Reshaping a minibinder against a Parashewanella SMI1/KNR4 family protein

A binding site made mostly of loops poses a mixed chemical problem. Exposed rings and aliphatic side chains need covering, while nearby backbone groups and carboxylates need polar partners to replace any water they lose. The SMI1/KNR4 family protein from Parashewanella presented such a site to a 79-residue helical minibinder. All structures and binding verdicts here came from computation, and none was measured experimentally.

Target sequence: MNEIIEQLQEANQATAFPLELPTFEQLVEVEEQILIPLPKSLKTYLLEASDVIFGHLEPVTAADTYAHTYLPEVTSYAWSVGMPREYIAVCQQGEDFYCIDQSGQILLWKDGRLASKSWETLWHWIDEVWLKN

Starting binder: SIVERVSEEYEFTLEDEDISEGERRFLRLMYEYFEENSGNLREVLEVLREELRRQGGLRSEIIADFYDFVEEEIEEELQ

The two are predicted to dock like this:
Amino acid sequence: MNEIIEQLQEANQATAFPLELPTFEQLVEVEEQILIPLPKSLKTYLLEASDVIFGHLEPVTAADTYAHTYLPEVTSYAWSVGMPREYIAVCQQGEDFYCIDQSGQILLWKDGRLASKSWETLWHWIDEVWLKN
Amino acid sequence: SIVERVSEEYEFTLEDEDISEGERRFLRLMYEYFEENSGNLREVLEVLREELRRQGGLRSEIIADFYDFVEEEIEEELQ
């Protein structure tokens, strides 16, 4: 399978209350709330590795509607502060957002605009940013 | 006893008609951790507080109210 998924699962930090992976039905509910489809790589991450806890970054999740990382909530907030509606939040960092477009490219929404830095895929972002922090 | 009082509050909280499946799961994890670790109440508070920070409990009034009850009971017990 995906080497990055395996690395995430191996890096997972043990906790007293483990996170859960979402169901397919919960991903349908997510898409209904945001009214745009989830890119394939993001669905794969959510289904297979969004129960991973690692480092100080907390990427979006989809299994618990009350989580501060719940994808529709994080994305809705990002939109409310100016991120274009074609992007979906991947990870909030302070008032900035890593986000994903429909082609699967990761971008950084920073200081009210898209920064020049980007990552070709979610897997590059996980390897270069999440697993390095 | 503190275990009995927390158990009663747990059962009462589960009867909230607005409780979600996710809230029910998190509440159960909190109660079970408390029950299994009631011999070390300071550790219970530390773990519950960290799990609330990391997961969904911070945004839920139902979960926050149960935590506040447990915290008050533990603090009284440790006096």
């Amino acid at each position: 399978m995906n080497e990055i998924i395996e690395q995430l699962q191996e890096a997972n930090q043990a906790t007293a209350f483990p996170l859960e992976l979402p169901t397919f039905e919960q991903l349908v509910e997510v898409e209904e709330q945001i009214l745009i489809p989830l890119p394939k790589s993001l669905k794969t991450y959510l289904l297979e590795a969004s129960d991973v806890i690692f480092g100080h970054l907390e990427p979006v999740t989809a299994a618990d509607t009350y989580a501060h990382t719940y994808l529709p909530e994080v994305t809705s907030y990002a939109w409310s502060v100016g991120m274009p509606r074609e992007y979906i939040a991947v990870c909030q960092q302070g008032e900035d957002f890593y986000c994903i477009d429909q082609s699967g490219q990761i971008l950084l929404w920073k200081d009210g605009r898209l920064a020049s830095k980007s990552w070709e895929t979610l897997w590059h972002w996980i390897d270069e940013v999440w697993l390095k922090n | 006893s503190i275990v009995e009082r927390v158990s009663e509050e747990y059962e009462f909280t589960l009867e909230d008609e607005d409780i979600s499946e996710g809230e029910r799961r998190f509440l159960r994890l909190m109660y079970e951790y408390f029950e299994e670790n009631s011999g070390n109440l300071r550790e219970v508070l530390e773990v519950l507080r960290e799990e609330l920070r990391r997961q969904g409990g911070l945004r839920s009034e139902i979960i926050a109210d149960f935590y506040d009850f447990v915290e008050e009971e533990i603090e009284e017990e440790l006096q």

At the start, the binder's second and third helices surrounded target F17, part of a loop running from T15 to E20. The binder loop after the third helix reached target Y66 and E73. Each variant was compared with the parent sequence, meaning the best design up to that point.

The first variant combined E51→A and R53→L in the third helix. E51 had lain against target A16 and F17 and hydrogen-bonded to their backbone, while R53 had formed a salt bridge with target E58. The pair was predicted to be harmless, though no improvement, and was not kept. A51 still touched target F17, and the backbone of L53 hydrogen-bonded to target H68. These contacts, and a new one between binder V47 and target F17, may have offset the lost polar interactions.

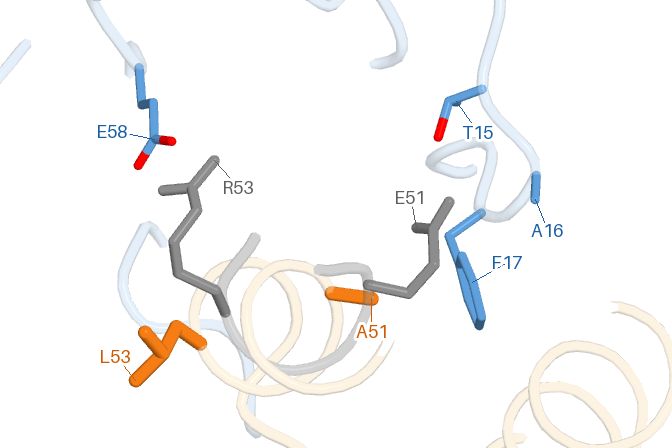
E51→A and R53→L near target T15, A16, F17 and E58, with old side chains gray, new ones orange and target residues blue. Each close-up shows one of several predicted models, with close polar atoms joined by dashes; some don't hold up in repeat predictions, and the text doesn't count them.

Next came G22→S in the second helix and Q55→H in the third. G22 had no lasting contact with the target, whereas Q55 had hydrogen-bonded to the backbone of target F17 and rested against L19. By the model, this variant was more likely to bind, and it became the parent sequence. S22 grazed target D64. H55 preserved the backbone hydrogen bond and lay against both target F17 and L19. An imidazole can supply a polar bond and a flat packing surface together, which may suit this loop, but the two edits shared the credit.

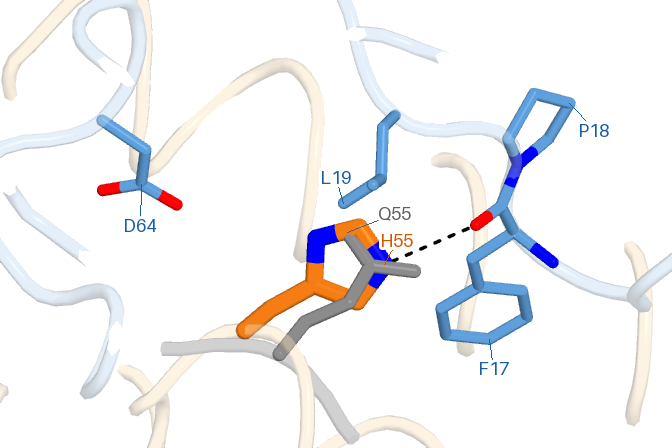
Q55→H beside target F17, P18, L19 and D64.

G57→K added a side chain in the binder's loop, where glycine had made no persistent target contact. The edit was predicted to be very helpful and joined the parent sequence. K57 formed a salt bridge with target D64 and leaned on Y66, and binder E23 regained a contact with that ring lost in the previous step. Lysine probably fitted because its hydrocarbon stem could cover the tyrosine while its charged tip reached the acid.

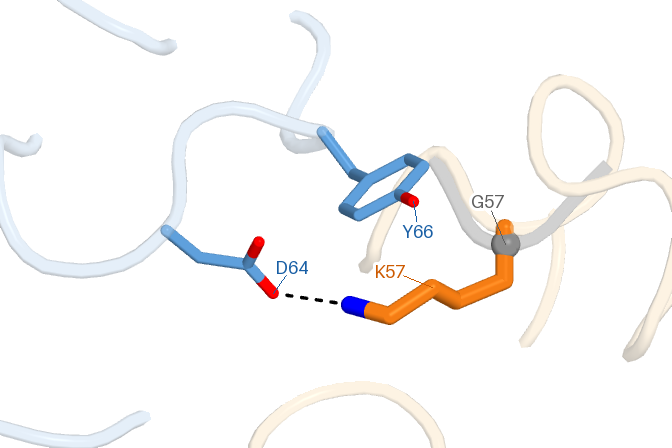
G57→K with target D64 and Y66.

Y33→E in the second helix was then paired with H55→Q. Y33 had covered target A16 and F17, and H55 had held the F17 backbone while touching F17 and L19. The model rated the variant far less likely to bind, and it was discarded. The binder could not be placed reliably, so no new contacts could be read. Since glutamine at 55 had worked in the starting design, replacing a ring with a charge beside target F17 was the likelier culprit, although neither edit was tested alone.

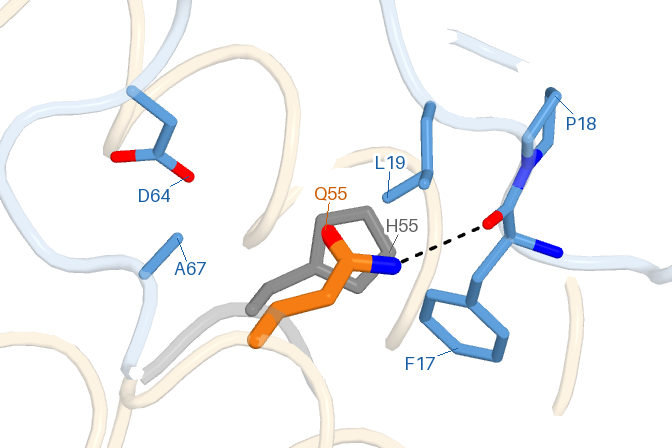
H55→Q with target F17, P18, L19, D64 and A67.

R59→L altered a loop arginine that had touched target Y66, hydrogen-bonded to the backbone of Y66 and A67, and formed a salt bridge with E73. This was predicted to be harmful, so arginine stayed. Leucine retained only the contact with the tyrosine, suggesting that the polar reach of the guanidinium group mattered here.

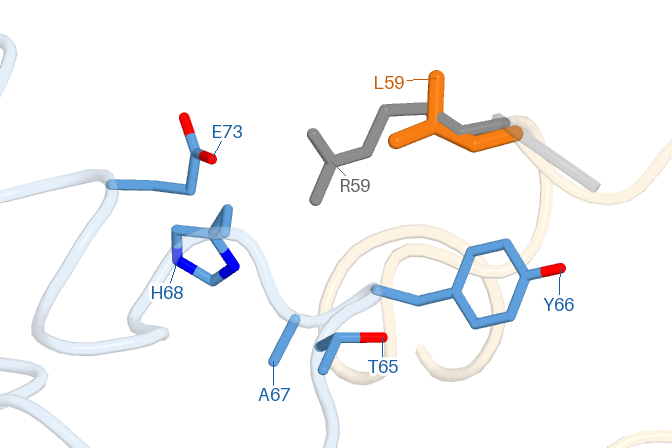
R59→L among target T65, Y66, A67, H68 and E73.

Another variant carried R25→H and M30→Y, both in the second helix. R25 had hydrogen-bonded to the backbone of target P18 and lain along E20 in a salt bridge, while M30 had touched target F17. Binding became much less likely, by the model, and the pair was dropped. H25 only skimmed target E20, and Y30 still met F17. Either lost polar bonds or crowding by the tyrosine could have been responsible, and this variant alone could not separate them.

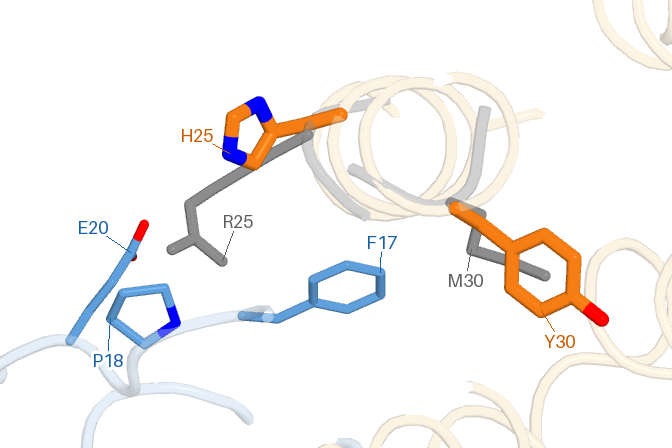
R25→H and M30→Y near target F17, P18 and E20.

S22→Y enlarged a residue that had only brushed target D64 and Y66. The prediction was strongly harmful, and serine remained. Y22 touched both target residues and hydrogen-bonded to D64, but binder K57 lost its salt bridge and its contact with Y66. The new ring apparently displaced a more valuable neighbour, showing why an edit cannot be judged by its own contacts alone.

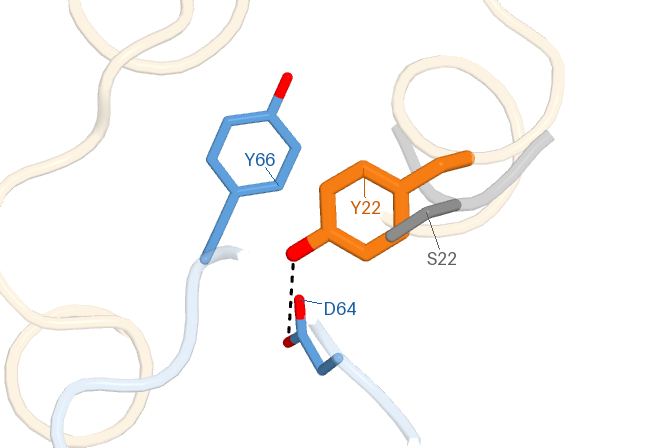
S22→Y beside target D64 and Y66.

L29→R replaced a second-helix leucine that had rested on target F17. It was predicted to be harmless but brought no gain, leaving the parent sequence unchanged. R29 still covered target F17 and also touched P18, hydrogen-bonding to its backbone, while binder R25 lost some packing with target E20. Arginine's long stem probably stood in for leucine.

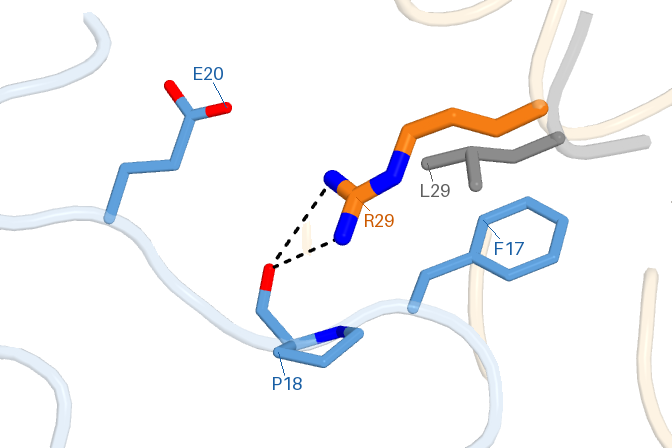
L29→R with target F17, P18 and E20.

E51→Y put a ring where glutamate had touched target A16 and F17 and hydrogen-bonded to the A16 backbone. The variant was far less likely to bind, by the model, and was set aside. Y51 touched only target F17, and the binder shifted, with S22 and F26 engaging target Y66 as E23 let go of it. Because alanine had been tolerated at 51 in an earlier pair, excess bulk seemed a better explanation than the missing hydrogen bond.

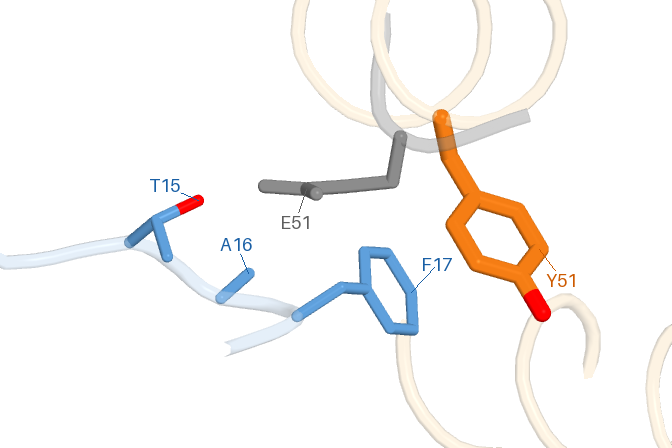
E51→Y near target T15, A16 and F17.

L29→R returned together with R53→M. L29 had touched target F17, while R53 had a salt bridge to target E58 and a backbone hydrogen bond to H68. Together the edits were predicted to be harmful and were not adopted. R29 kept its contact with target F17 and added polar bonds to P18 and E20, but M53 had no lasting partner, and binder R54 moved from target I53 to T15. As L29→R alone had been neutral, suspicion fell on methionine. Lost charge was perhaps not the whole reason, since the tolerated leucine at 53 also lacked the salt bridge but did bond to target H68.

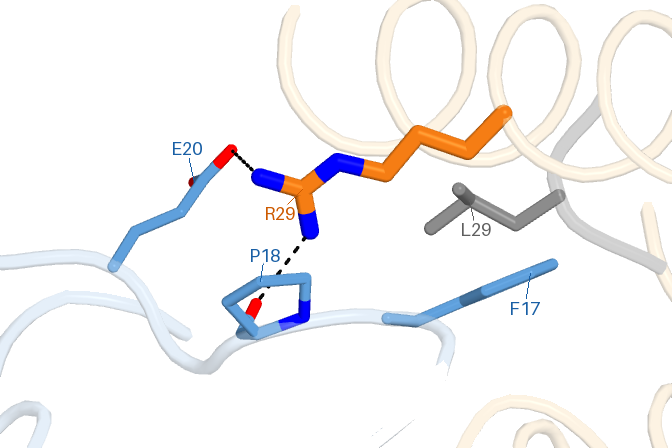
L29→R, from the variant also carrying R53→M, with target F17, P18 and E20.

R59→N and S60→L changed adjacent loop residues. Both had touched target Y66, with R59 also bonding to the nearby target backbone and E73. The model judged this variant less likely to bind, and the parent sequence stood. L60 still met target Y66, but N59 fell out of contact and binder E23 lost its hold on the tyrosine. Asparagine was plausibly too short to replace arginine, although the leucine may have contributed.

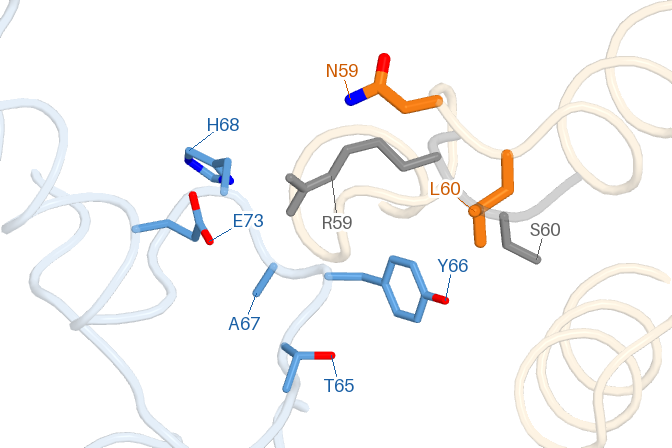
R59→N and S60→L among target T65, Y66, A67, H68 and E73.

V47→P in the third helix came with K57→R. V47 had lightly touched target A16, and K57 had engaged target D64 and Y66. The combination was predicted to be very harmful and was rejected. R57 reproduced the lysine's contacts, while P47 made none that lasted, and binder E23 separated from target Y66. Proline cannot donate a backbone hydrogen bond and may have distorted the helix, but a cost from arginine could not be excluded.

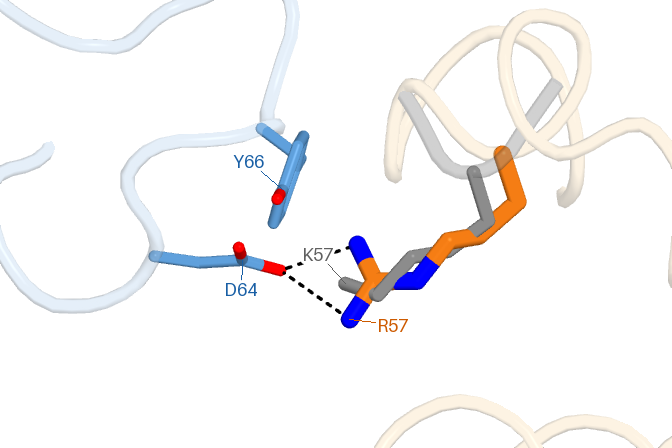
K57→R beside target D64 and Y66.

H55→N and R59→K were tried together. H55 had touched target F17 and L19 and bonded to the F17 backbone, while R59 had linked target Y66, A67 and E73. By the model, binding was much less likely, so neither edit was kept. N55 made only glancing contacts, and K59 brushed target Y66 without a salt bridge. Both positions lost their backbone hydrogen bonds, suggesting that similar polarity or charge was no substitute for the original shapes.

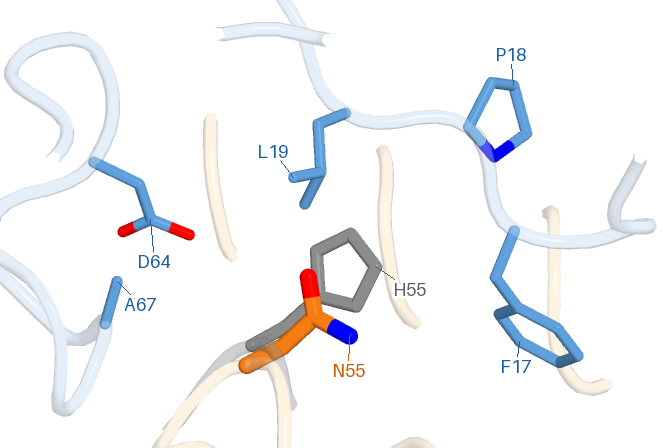
H55→N with target F17, P18, L19, D64 and A67.

L29→A shortened the leucine lying against target F17. This edit was predicted to be highly harmful, and leucine was retained. A29 still touched the ring, and binder R25 lost packing with target E20, as it had with the neutral L29→R, so the contacts explained little. Given that both leucine and arginine served, the position probably needed more side-chain volume than a methyl group offers.

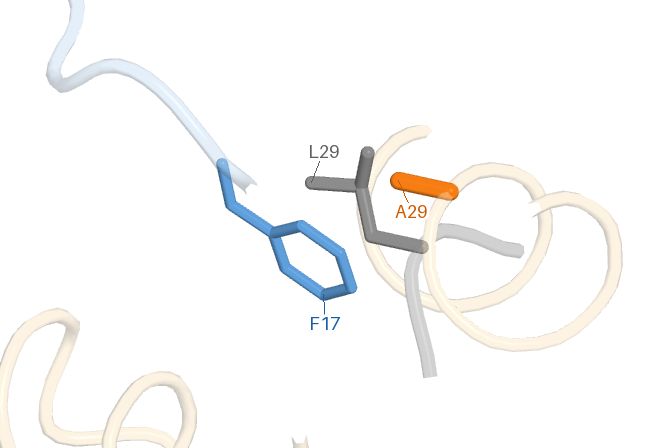
L29→A beside target F17.

R25→H was then made alone, removing the arginine that engaged target P18 and E20. It was predicted to be harmless, with no advantage to carry forward. H25 hydrogen-bonded to target E20, apparently an adequate replacement. This pointed to M30→Y, alone or in combination with histidine, as the source of the large loss in the earlier pair.

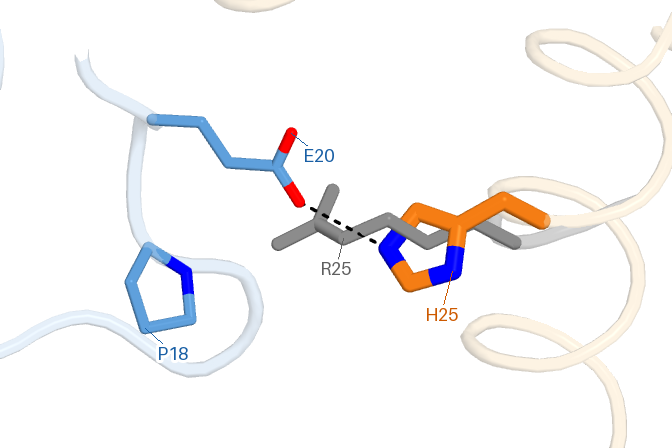
R25→H with target P18 and E20.

R25→N was combined with K57→F. R25 had engaged target P18 and E20, and K57 had spanned target D64 and Y66. The variant was much less likely to bind, by the model, and was not pursued. N25 lost touch with the target, while F57 met target Y66 but could not pair with D64. A new backbone hydrogen bond between binder H55 and target A67 did not compensate. Leaving both acids without these partners was a plausible cause, though the blame could not be divided.

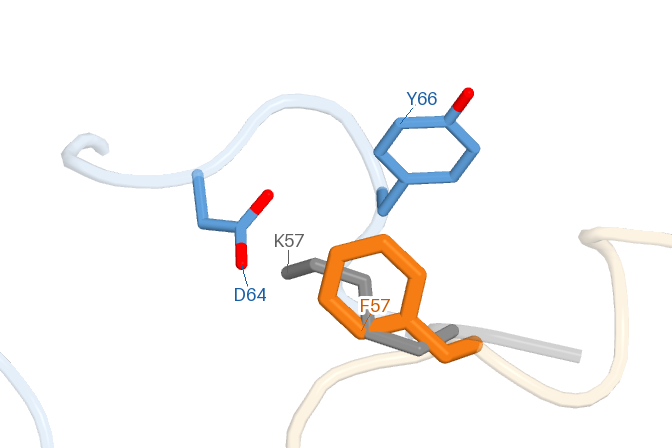
K57→F beside target D64 and Y66.

E21→R and Y33→F both fell in the second helix. E21 had no sustained target contact, and Y33 had covered target A16 and F17. The pair was predicted to be helpful and entered the parent sequence. R21 also stayed clear of the target, and F33 kept the tyrosine's contacts. Nearby, binder V47 reached target F17, and binder E51 moved its hydrogen bond from target A16 to T15. Losing the hydroxyl may have suited this nonpolar patch, or the added positive charge may have complemented an acidic target, but neither effect was isolated.

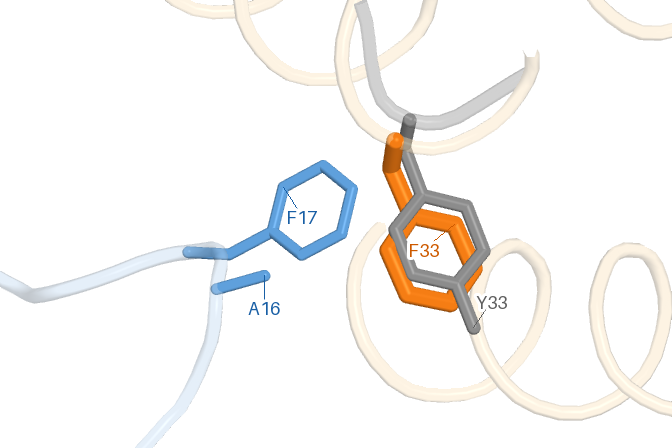
Y33→F with target A16 and F17.

That variant was the best overall, carrying E21→R, G22→S, Y33→F, Q55→H and G57→K. Its interface was modelled with confidence, and it was predicted to be far more likely to bind than the starting design.

Final binder: SIVERVSEEYEFTLEDEDISRSERRFLRLMYEFFEENSGNLREVLEVLREELRRHGKLRSEIIADFYDFVEEEIEEELQ

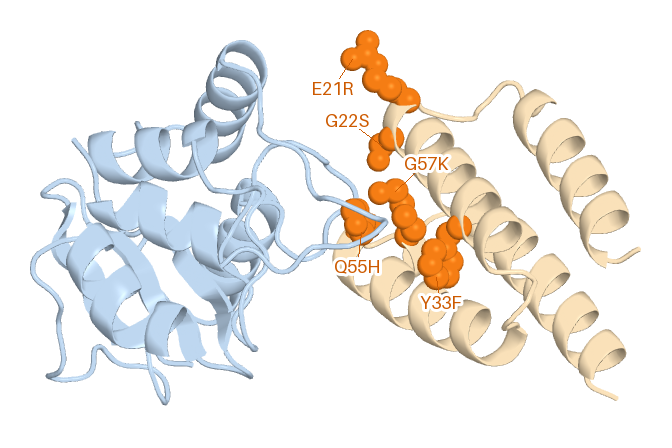
The final complex, with the target pale blue, the binder pale orange and side chains that differ from the start shown as orange spheres.

The predictions favored a nonpolar cradle for target F17, built from binder F26, L29, F33, V47 and L48. Position 29 needed a substantial hydrocarbon portion, and 33 did best as phenylalanine in the variants tried. Histidine at 55 was favored for covering the same target loop while bonding to its backbone. Around this core, the model preferred basic side chains facing the target's acids: lysine at 57 for D64 and Y66, arginine at 59 for E73 and the Y66 backbone, and, less strictly, arginine at 53 for E58. Either arginine or histidine at 25 could serve target E20.

The predictions argued against tyrosine at binder positions 22 and 51, alanine at 29, and leucine at 59. With less certainty, because they came in pairs, they also disfavored tyrosine at 30, glutamate at 33, proline at 47, and asparagine at 25, 55 or 59. Overall, the model favored covering target F17 and Y66 without crowding them, with polar side chains long enough to reach the surrounding backbone and acids.